Side-chain swaps in an antibody Fv against an Oscillospiraceae BRO-N domain-containing protein

The starting design is an antibody Fv modelled with loops from both chains gathered around the strands and neighbouring helices of its target, a BRO-N domain-containing protein from Oscillospiraceae. None of these binders has been made or tested, so structures and outcomes alike are computed.

Starting design: VH: EVQLVESGGDLVKPGGSLKLSCAASGFTFSYYTMSWVRQTPDKRLEWVATIRFIGLSTYYPDSVKGRFTISRDNAKNTLYLQMSSLKSEDSAMYYCARANVRNDNVFSYWGQGTLVTVSA VL: DIVMTQSPSSLTVTAGEKVTMSCTSSQSMESDFTFTVDPTWYQQKPGQPPKVLIYWDNWRASGVPDRFTGSGSGTDFTLTISSVQAEDLAVYYCQNSAYYPLTFGGGTKLELK

Target: MDYAARARRNISTDDLLQIASRVHSCSYGRNSIRSLDAEGDRWIVFADICKALGYKNPNHESKKVDPEEKRKLDIGLKNTLAVCINRRGLLRFSLFANKRDAADFQKWADKEIFGKGADTQ

Here is the predicted structure of the unmutated complex.
Amino acid sequence: MDYAARARRNISTDDLLQIASRVHSCSYGRNSIRSLDAEGDRWIVFADICKALGYKNPNHESKKVDPEEKRKLDIGLKNTLAVCINRRGLLRFSLFANKRDAADFQKWADKEIFGKGADTQ
Amino acid sequence: EVQLVESGGDLVKPGGSLKLSCAASGFTFSYYTMSWVRQTPDKRLEWVATIRFIGLSTYYPDSVKGRFTISRDNAKNTLYLQMSSLKSEDSAMYYCARANVRNDNVFSYWGQGTLVTVSA
Amino acid sequence: DIVMTQSPSSLTVTAGEKVTMSCTSSQSMESDFTFTVDPTWYQQKPGQPPKVLIYWDNWRASGVPDRFTGSGSGTDFTLTISSVQAEDLAVYYCQNSAYYPLTFGGGTKLELK
Repeated sequence: MDYAARARRNISTDDLLQIASRVHSCSYGRNSIRSLDAEGDRWIVFADICKALGYKNPNHESKKVDPEEKRKLDIGLKNTLAVCINRRGLLRFSLFANKRDAADFQKWADKEIFGKGADTQ
Repeated sequence: EVQLVESGGDLVKPGGSLKLSCAASGFTFSYYTMSWVRQTPDKRLEWVATIRFIGLSTYYPDSVKGRFTISRDNAKNTLYLQMSSLKSEDSAMYYCARANVRNDNVFSYWGQGTLVTVSA
Repeated sequence: DIVMTQSPSSLTVTAGEKVTMSCTSSQSMESDFTFTVDPTWYQQKPGQPPKVLIYWDNWRASGVPDRFTGSGSGTDFTLTISSVQAEDLAVYYCQNSAYYPLTFGGGTKLELK
């Protein structure tokens, strides 16, 4: 436990572990895909998905994601939140996507972000 | 049902300090971003402070940065606002607010408020 | 900082009328990460705290009647009440919920004849 964590000793061990694993980054080809754990679920930064798949308007594409499957979360941006989607949101988005790489991305994410190894991190 | 009950509002002199509390119940407190929002006598609303549930990151507007400190005690389901170097423009009704589950910058639940008056 | 400007400051209408009120942001609230444009709308009845009405993609909060509708784009936004009821007597606030500092409009007071 670092020195700053000792100064914040009223923070639970679970909170400290969550801080340490807050944002995780994985490579999909040349693209960095960020994810994080929140509310007992795992969330992928939607703008990263859109960049990797070549979508030009993330706002438009995000409206296709069911309200239950998306959140605006703090990923360490200076003054704003990021839209993130969970596993189910990605699965549904990929089923209706008109990009040929969407199925490959979804399978990659299932293994590398949502898989058992990713859950233990 | 979600309940937020503020306390600690008082009459204080300029330059003084005050600590507000907000007792929360009816939800899992540690899972939600919490904020303070104040309403001045002319009915304007002003965001004052936010504390995230993850990382316990804190955010403030320039008007209170360095003078106010938001904190939380998740074991006691209590949100706090420590105010120092109080000014007359800090006079307001102070509301405790809980974030919307889908958007942390949206205030879905508000308490009834606690009144702070700063005057000589 | 994003300044939210509401107009008019007050309105007096007859029950059953359609009401519109305006909220203008001093700059776009769009980005690749938050990308939402729409403000959050709150209702505050006399003697009560504010209550959220509309947020994100103009979603109505739980329990909000469907006579309340948010609309707009860019920097110009509107709250519409399709048929005003007596219980709608309140001040209505719009909010920049996209970027810190979070900021509120000055409010529109709705009164009934």

Numbering is sequential along each chain rather than by an antibody scheme. Binder residues always carry VH or VL, and all others belong to the target.

CDR-H3 runs along the target strand at R71 and K72, while CDR-H2 reaches D74 and the helix bearing Q18 and R22. In CDR-L1, VL F33 and VL F35 lie on a largely nonpolar surface around V45, F46 and V83. CDR-L2 covers the area around K70, and CDR-L3 meets the loop at N79 and T80. Each step modifies the best design so far, called the working design.

1. The swaps are VH N105->Y, VL F33->N and VL W59->T. VH N105 rests on L81, and VL W59 on P67 and K70. VL F33 contacts V45, A47, L77 and A82 and pairs its backbone with V83. When binding is predicted, the result is a large loss relative to the starting design, which stays. No reliable pose emerges. Stripping aromatic surface from the interface is a plausible cause, though no swap can be singled out.

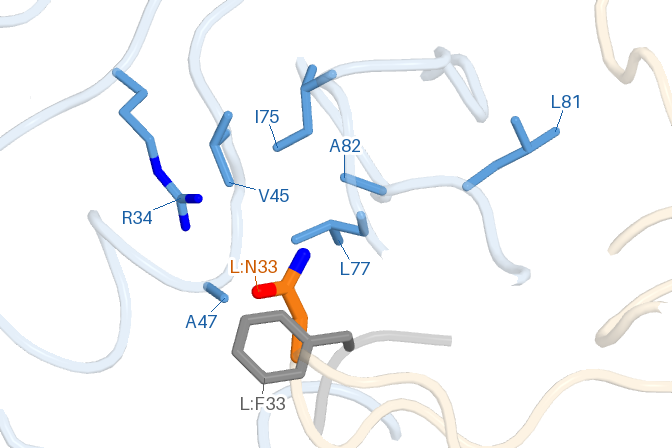
VL F33->N near target V45, A47, L77 and A82, with the old side chain gray, the new one orange and target residues blue. In every panel, a dashed line is a polar contact in that particular model; the discussion ignores those that don't recur across predictions.

2. Next come VH L56->A, VH R102->S and VH N103->L. VH L56 has no steady contact, and VH N103 leans on K72. VH R102 touches P67 and R71, forms a salt bridge with E68 and bonds to the P67 and K72 backbones. Benchmarked against the working design, the variant ranks far lower for predicted binding and is dropped. It cannot be placed with confidence, so contacts cannot tell us which swap is responsible.

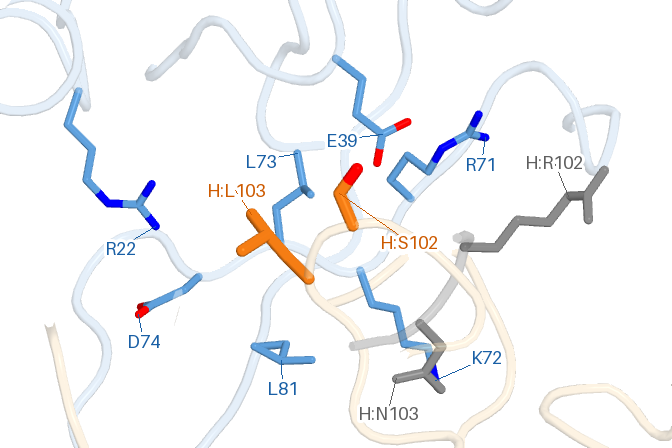
VH R102->S and VH N103->L laid onto the earlier design's pose, near target R71, K72 and L73.

3. This step pairs VH L56->F in CDR-H2 with VH D104->M in CDR-H3. The leucine has no lasting partner, and the aspartate only grazes K72 and L81. The predicted change in binding is a large decrease, so neither swap stays. There is no trustworthy pose to inspect, and the sparse original contacts do not explain so large an effect.

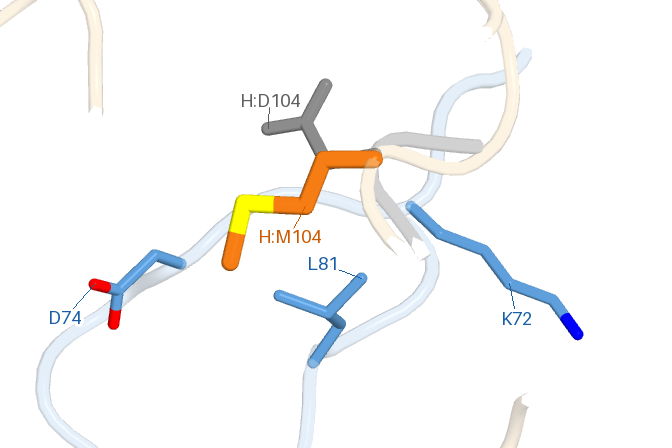
VH D104->M laid onto the earlier design's pose, beside target K72, D74 and L81.

4. VH N103->D changes the residue lying against K72, while VL F35->Y adds a hydroxyl to the ring among F46, P58, N59, S62 and V83. The prediction marks this as a better binder, and it becomes the working design. VH D103 gains a salt bridge with K72. VL Y35 keeps the ring's contacts and adds a hydrogen bond to the A47 backbone. Either swap could be helping, since each adds a polar interaction with little change of shape.

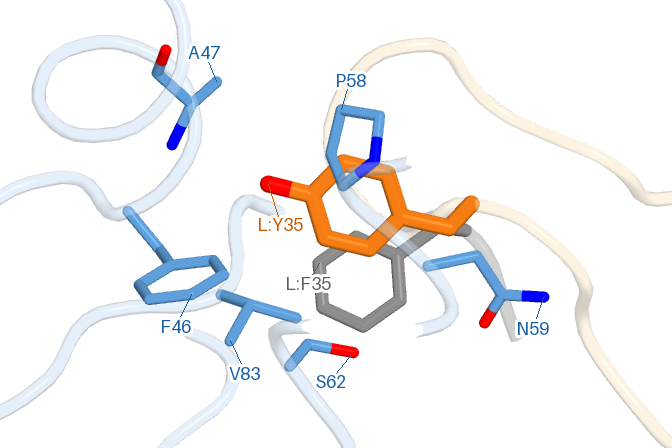
VL F35->Y among target F46, A47, P58, N59, S62 and V83.

5. The swaps here are VL S31->L, at a serine that brushes T80, and VL W59->Y, at the ring over P67 and K70. For predicted binding, the result is a loss, and the working design stands. VL Y59 keeps both partners and hydrogen-bonds to K70, while VL L31 still hardly reaches T80. However, the pose shifts and VL F33 loses A47, L77 and A82. That lost nonpolar packing may outweigh the new bond.

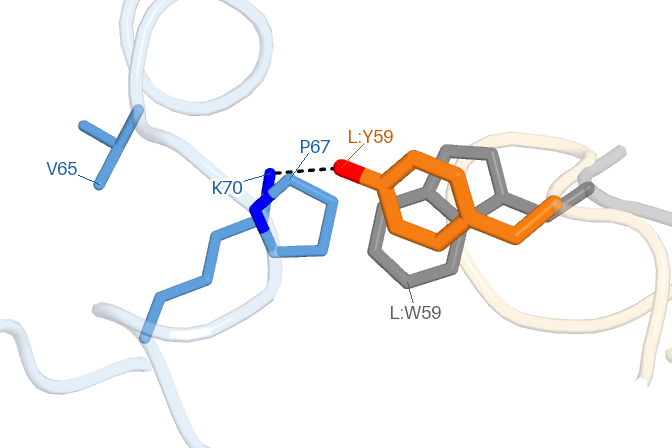
VL W59->Y beside target V65, P67 and K70.

6. VL Y100->M is tried alone. This CDR-L3 tyrosine lies against N79 and shares a backbone hydrogen bond with it. Set against the working design, the variant ranks higher for predicted binding and is carried forward. Methionine makes the same contacts, and the pose shifts. The gain belongs to this swap, but the contacts do not explain it. Perhaps a flexible side chain lets the loop settle more comfortably.

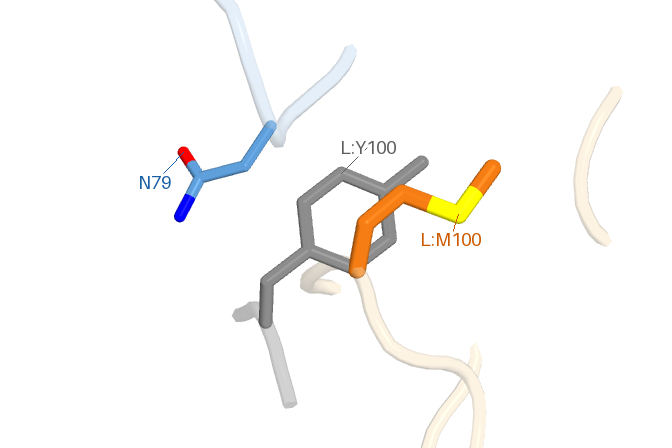
VL Y100->M next to target N79.

7. VH G55->L comes with VL S31->N. The CDR-H2 glycine just skims D15, I19 and R22, as the serine does T80. Computed binding shows a large decrease, and the pair is discarded. VH L55 reaches D74 and VL N31 hydrogen-bonds to T80, but the binder moves, with VL W56 gaining P67 and VL W59 losing its packing against K70. The repositioning may be the cost, though which swap drives it is unclear.

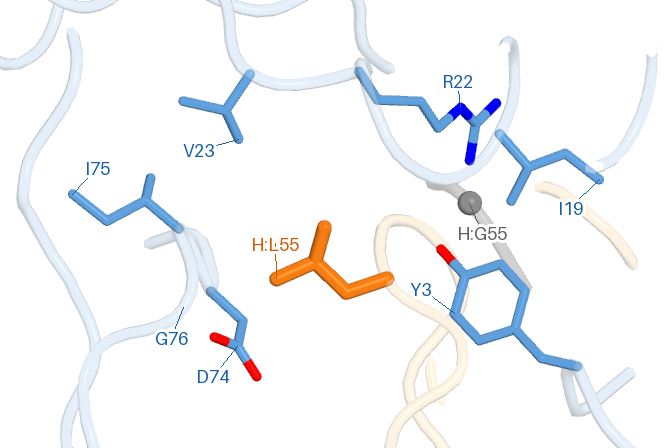
VH G55->L with target I19, R22, D74 and I75.

8. This step combines VH V101->K, VH R102->S and VL T36->D. VH V101 bonds to R71 through its backbone, and VL T36 grazes N59. VH R102 bridges to E68 and bonds to the P67 and K72 backbones, while lying against the like-charged R71. The variant is expected to bind better, and all three swaps are kept.

VH K101 and VH S102 preserve the backbone bonds to R71 and K72, VL D36 still only grazes N59, and VH F53 picks up L73. Removing the arginine may ease crowding and repulsion at R71, although the new lysine puts a positive charge next door. The serine swap also appears in step 2, so it evidently need not be harmful in itself.

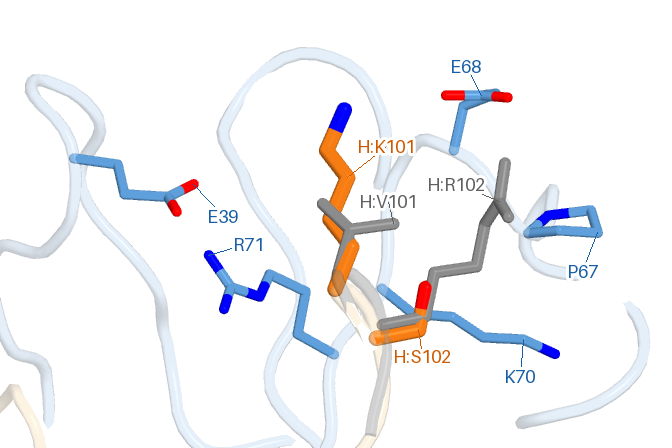
VH R102->S and VH V101->K near target E39, P67, E68 and R71.

9. VH G55->L is now paired with VH D104->E. At this point the glycine lightly touches Q18 and R22, and the aspartate rests on L81. The result for modelled binding is a gain, making this the working design. VH L55 settles against I19, D74 and I75, and the VH I54 backbone bonds to R22. VH E104 contacts L73 and L81, pairs its backbone with K72 and hydrogen-bonds to the D74 backbone.

Glutamate's extra reach and leucine's nonpolar bulk plausibly both help. Given step 7, the leucine's value cannot be judged apart from its companion swap and background.

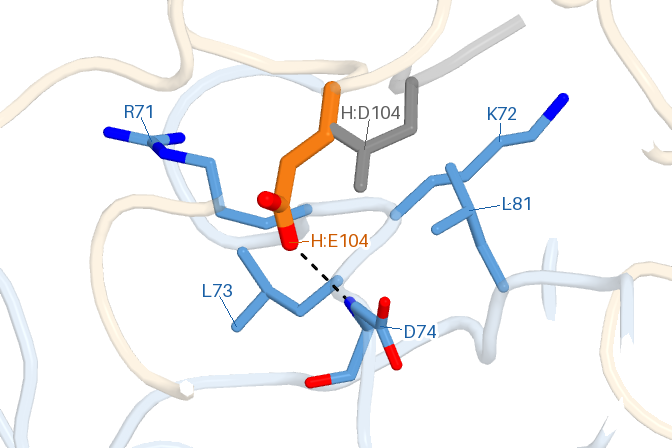
VH D104->E alongside target K72, L73, D74 and L81.

10. The swaps are VH E104->Y, VL Y35->M and VL Y99->Q. The glutamate holds the K72 to D74 stretch and L81, VL Y35 sits by F46 and P58 and bonds to A47, and VL Y99 covers N79 and T80. Compared with the working design, the variant ranks far lower for predicted binding and is set aside. In a shifted pose, VH Y104 keeps only L81, VL M35 loses S62 and the A47 bond, and VL Q99 scarcely reaches N79. Losses at several sites probably add up.

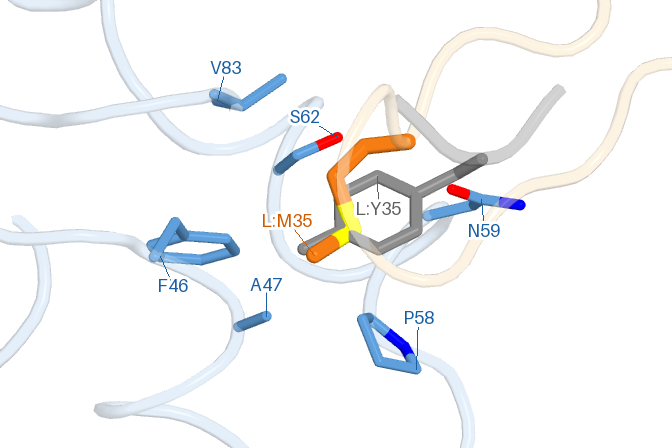
VL Y35->M among target F46, A47, P58, N59, S62 and V83.

11. VH N105->D alters the residue on L81, and VL D36->Y replaces an aspartate that now touches and hydrogen-bonds to N59. Predicted binding falls sharply, so the working design is unchanged. VH D105 still meets L81, but VL Y36 hardly engages N59. Nearby, VL F33 loses V45 and VL Y35 loses F46. The bulky tyrosine may unsettle CDR-L1, and a charge placed against leucine may carry its own penalty.

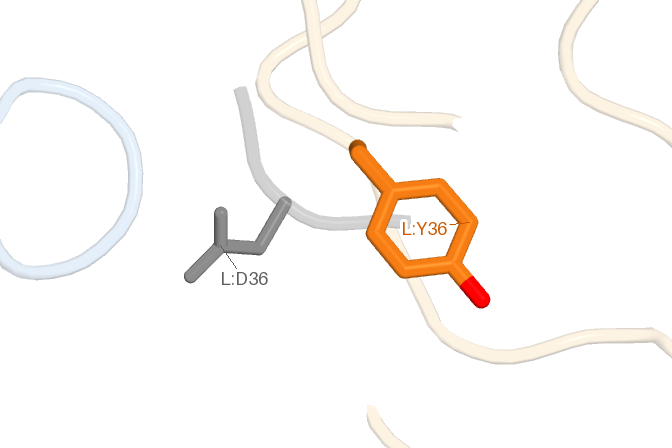
VL D36->Y with the old binder laid onto the new pose and no target residue close enough to draw.

12. VH I54->Y is a single swap. The isoleucine now nestles against L36, A38 and L73, with its backbone bonded to R22. The prediction points to a worse binder, and isoleucine stays. Tyrosine keeps L36 and bonds to the D74 backbone, but gives up A38, L73 and R22. Its neighbours also slip, VH F53 from L73 and VH L55 from I75. This patch seems to suit a compact aliphatic group, and a new salt bridge from VH K101 to E39 does not compensate.

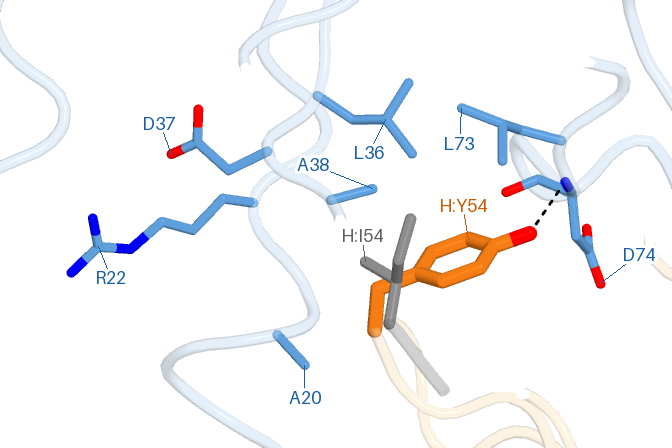
VH I54->Y near target R22, L36, A38, L73 and D74.

13. Next are VH R52->Q, VL F33->G and VL D57->K. VH R52 forms a salt bridge with D74, as VL D57 does with K63, and VL F33 covers V45, A47, L77 and A82. In computed binding the result is a large loss, and nothing is kept. No dependable pose is found. Removing the ring, neutralizing the partner of D74 and putting lysine near K63 could each contribute.

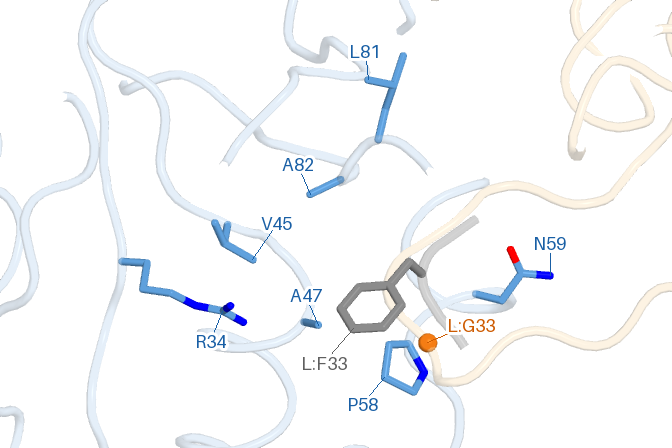
VL F33->G with target V45, A47, L81 and A82.

14. This step makes VH D103->V, VL V37->P and VL D57->L. The aspartates pair with K72 and K63 respectively, and VL V37 just brushes K72. Benchmarked against the working design, the variant ranks far lower for predicted binding and is dropped. VH V103 touches K72 without a salt bridge, while VL P37 and VL L57 have no stable contact. Lost charge pairing is a likely cause, even though VL D38 now bridges to K72. Proline may also distort CDR-L1.

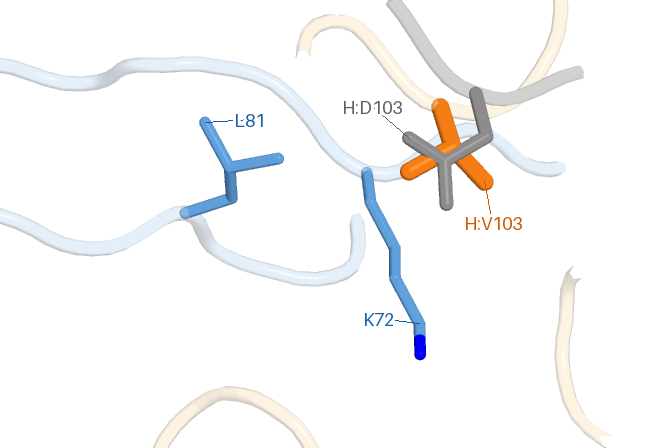
VH D103->V beside target K72 and L81.

15. VL Y99->F removes the hydroxyl from the CDR-L3 ring lying on N79 and T80. Predicted binding is essentially unchanged, and the working design keeps tyrosine. Phenylalanine touches the same residues, which suggests that the ring does the work and the hydroxyl adds little.

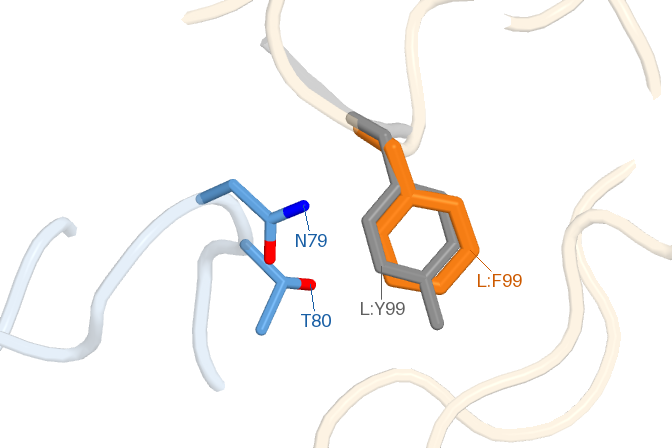
VL Y99->F against target N79 and T80.

16. The swaps are VH S102->F, VL Y35->N and VL W56->Y. The serine pairs backbones with K72, VL Y35 occupies its site by F46 and P58, and VL W56 spans K70, R71, K72 and V83. This variant is expected to be a much worse binder and is not retained. VH F102 keeps the backbone bond and adds R71, but VL N35 holds only N59, and VL Y56 loses R71 and V83. Shrinking the side chains that flank V83 is the likeliest explanation.

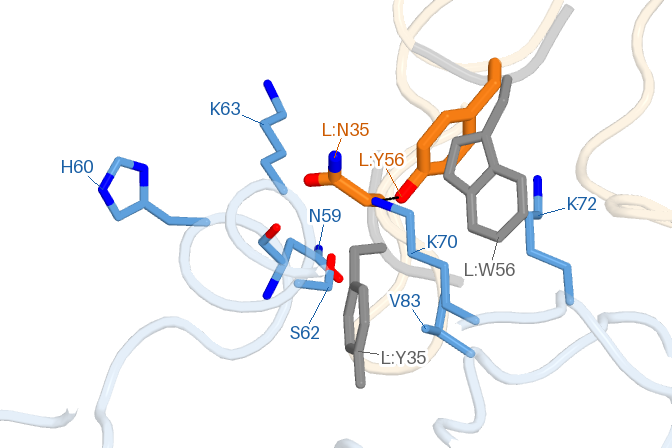
VL Y35->N and VL W56->Y near target N59, S62, K70, K72 and V83.

17. VH N105->Y is combined with VL F33->L. The asparagine rests on L81, while the phenylalanine covers V45, A47, L77 and A82 and pairs backbones with V83. The predicted result is a loss in binding relative to the working design, which stays. VH Y105 adds hydrogen bonds to the N79 and T80 backbones, but VL L33 retains only L77 and A82. The pose shifts, and VH F53 leaves A38 and L73. As in step 5, new polar bonds seem not to repay lost packing.

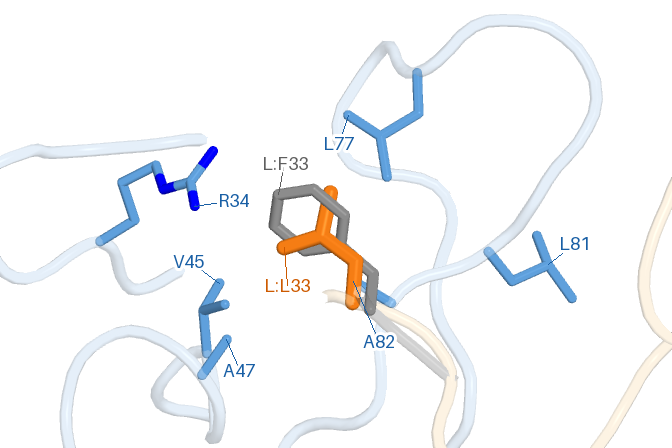
VL F33->L near target V45, A47, L77 and A82.

The best design overall is the one from step 9. It carries VH G55->L, VH V101->K, VH R102->S, VH N103->D, VH D104->E, VL F35->Y, VL T36->D and VL Y100->M. Its predicted binding is far better than the starting design's, and its interface is modelled with confidence.

Final design: VH: EVQLVESGGDLVKPGGSLKLSCAASGFTFSYYTMSWVRQTPDKRLEWVATIRFILLSTYYPDSVKGRFTISRDNAKNTLYLQMSSLKSEDSAMYYCARANKSDENVFSYWGQGTLVTVSA VL: DIVMTQSPSSLTVTAGEKVTMSCTSSQSMESDFTYDVDPTWYQQKPGQPPKVLIYWDNWRASGVPDRFTGSGSGTDFTLTISSVQAEDLAVYYCQNSAYMPLTFGGGTKLELK

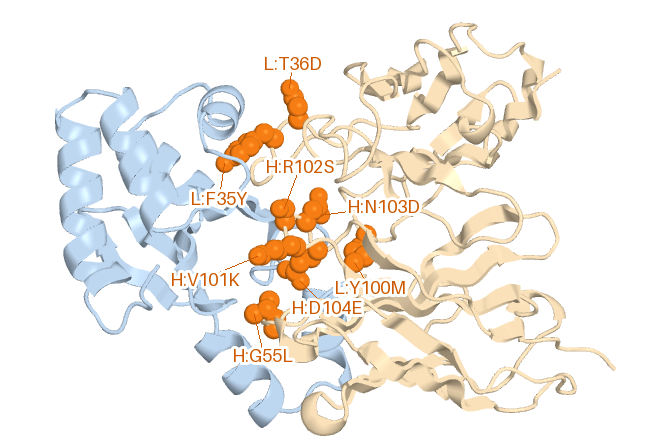
The whole final complex, with the target pale blue, the binder pale orange and side chains that differ from the start as orange spheres.

So what does this target want? The predictions favor large aromatics on the surface around V83: phenylalanine at VL 33, tyrosine at VL 35 and tryptophan at VL 56. They favor a CDR-H3 that pairs its backbone with the R71 to L73 strand, with serine sufficient at VH 102 and glutamate reaching from VH 104. Complementary charges surround this core, with VH D103 facing K72, VL D57 facing K63 and VH R52 facing D74. Aliphatic side chains suit VH 54 and VH 55, methionine is preferred to tyrosine at VL 100, and either tyrosine or phenylalanine serves at VL 99.

The predictions argue against shrinking the aromatics around V83, removing those salt bridges, or putting tyrosine at VH 54 or VL 36. They also disfavor hydrogen bonds gained at the expense of nonpolar packing. Only the preferences at VH 54, VL 99 and VL 100 rest on single swaps, and the others are inferred from combinations.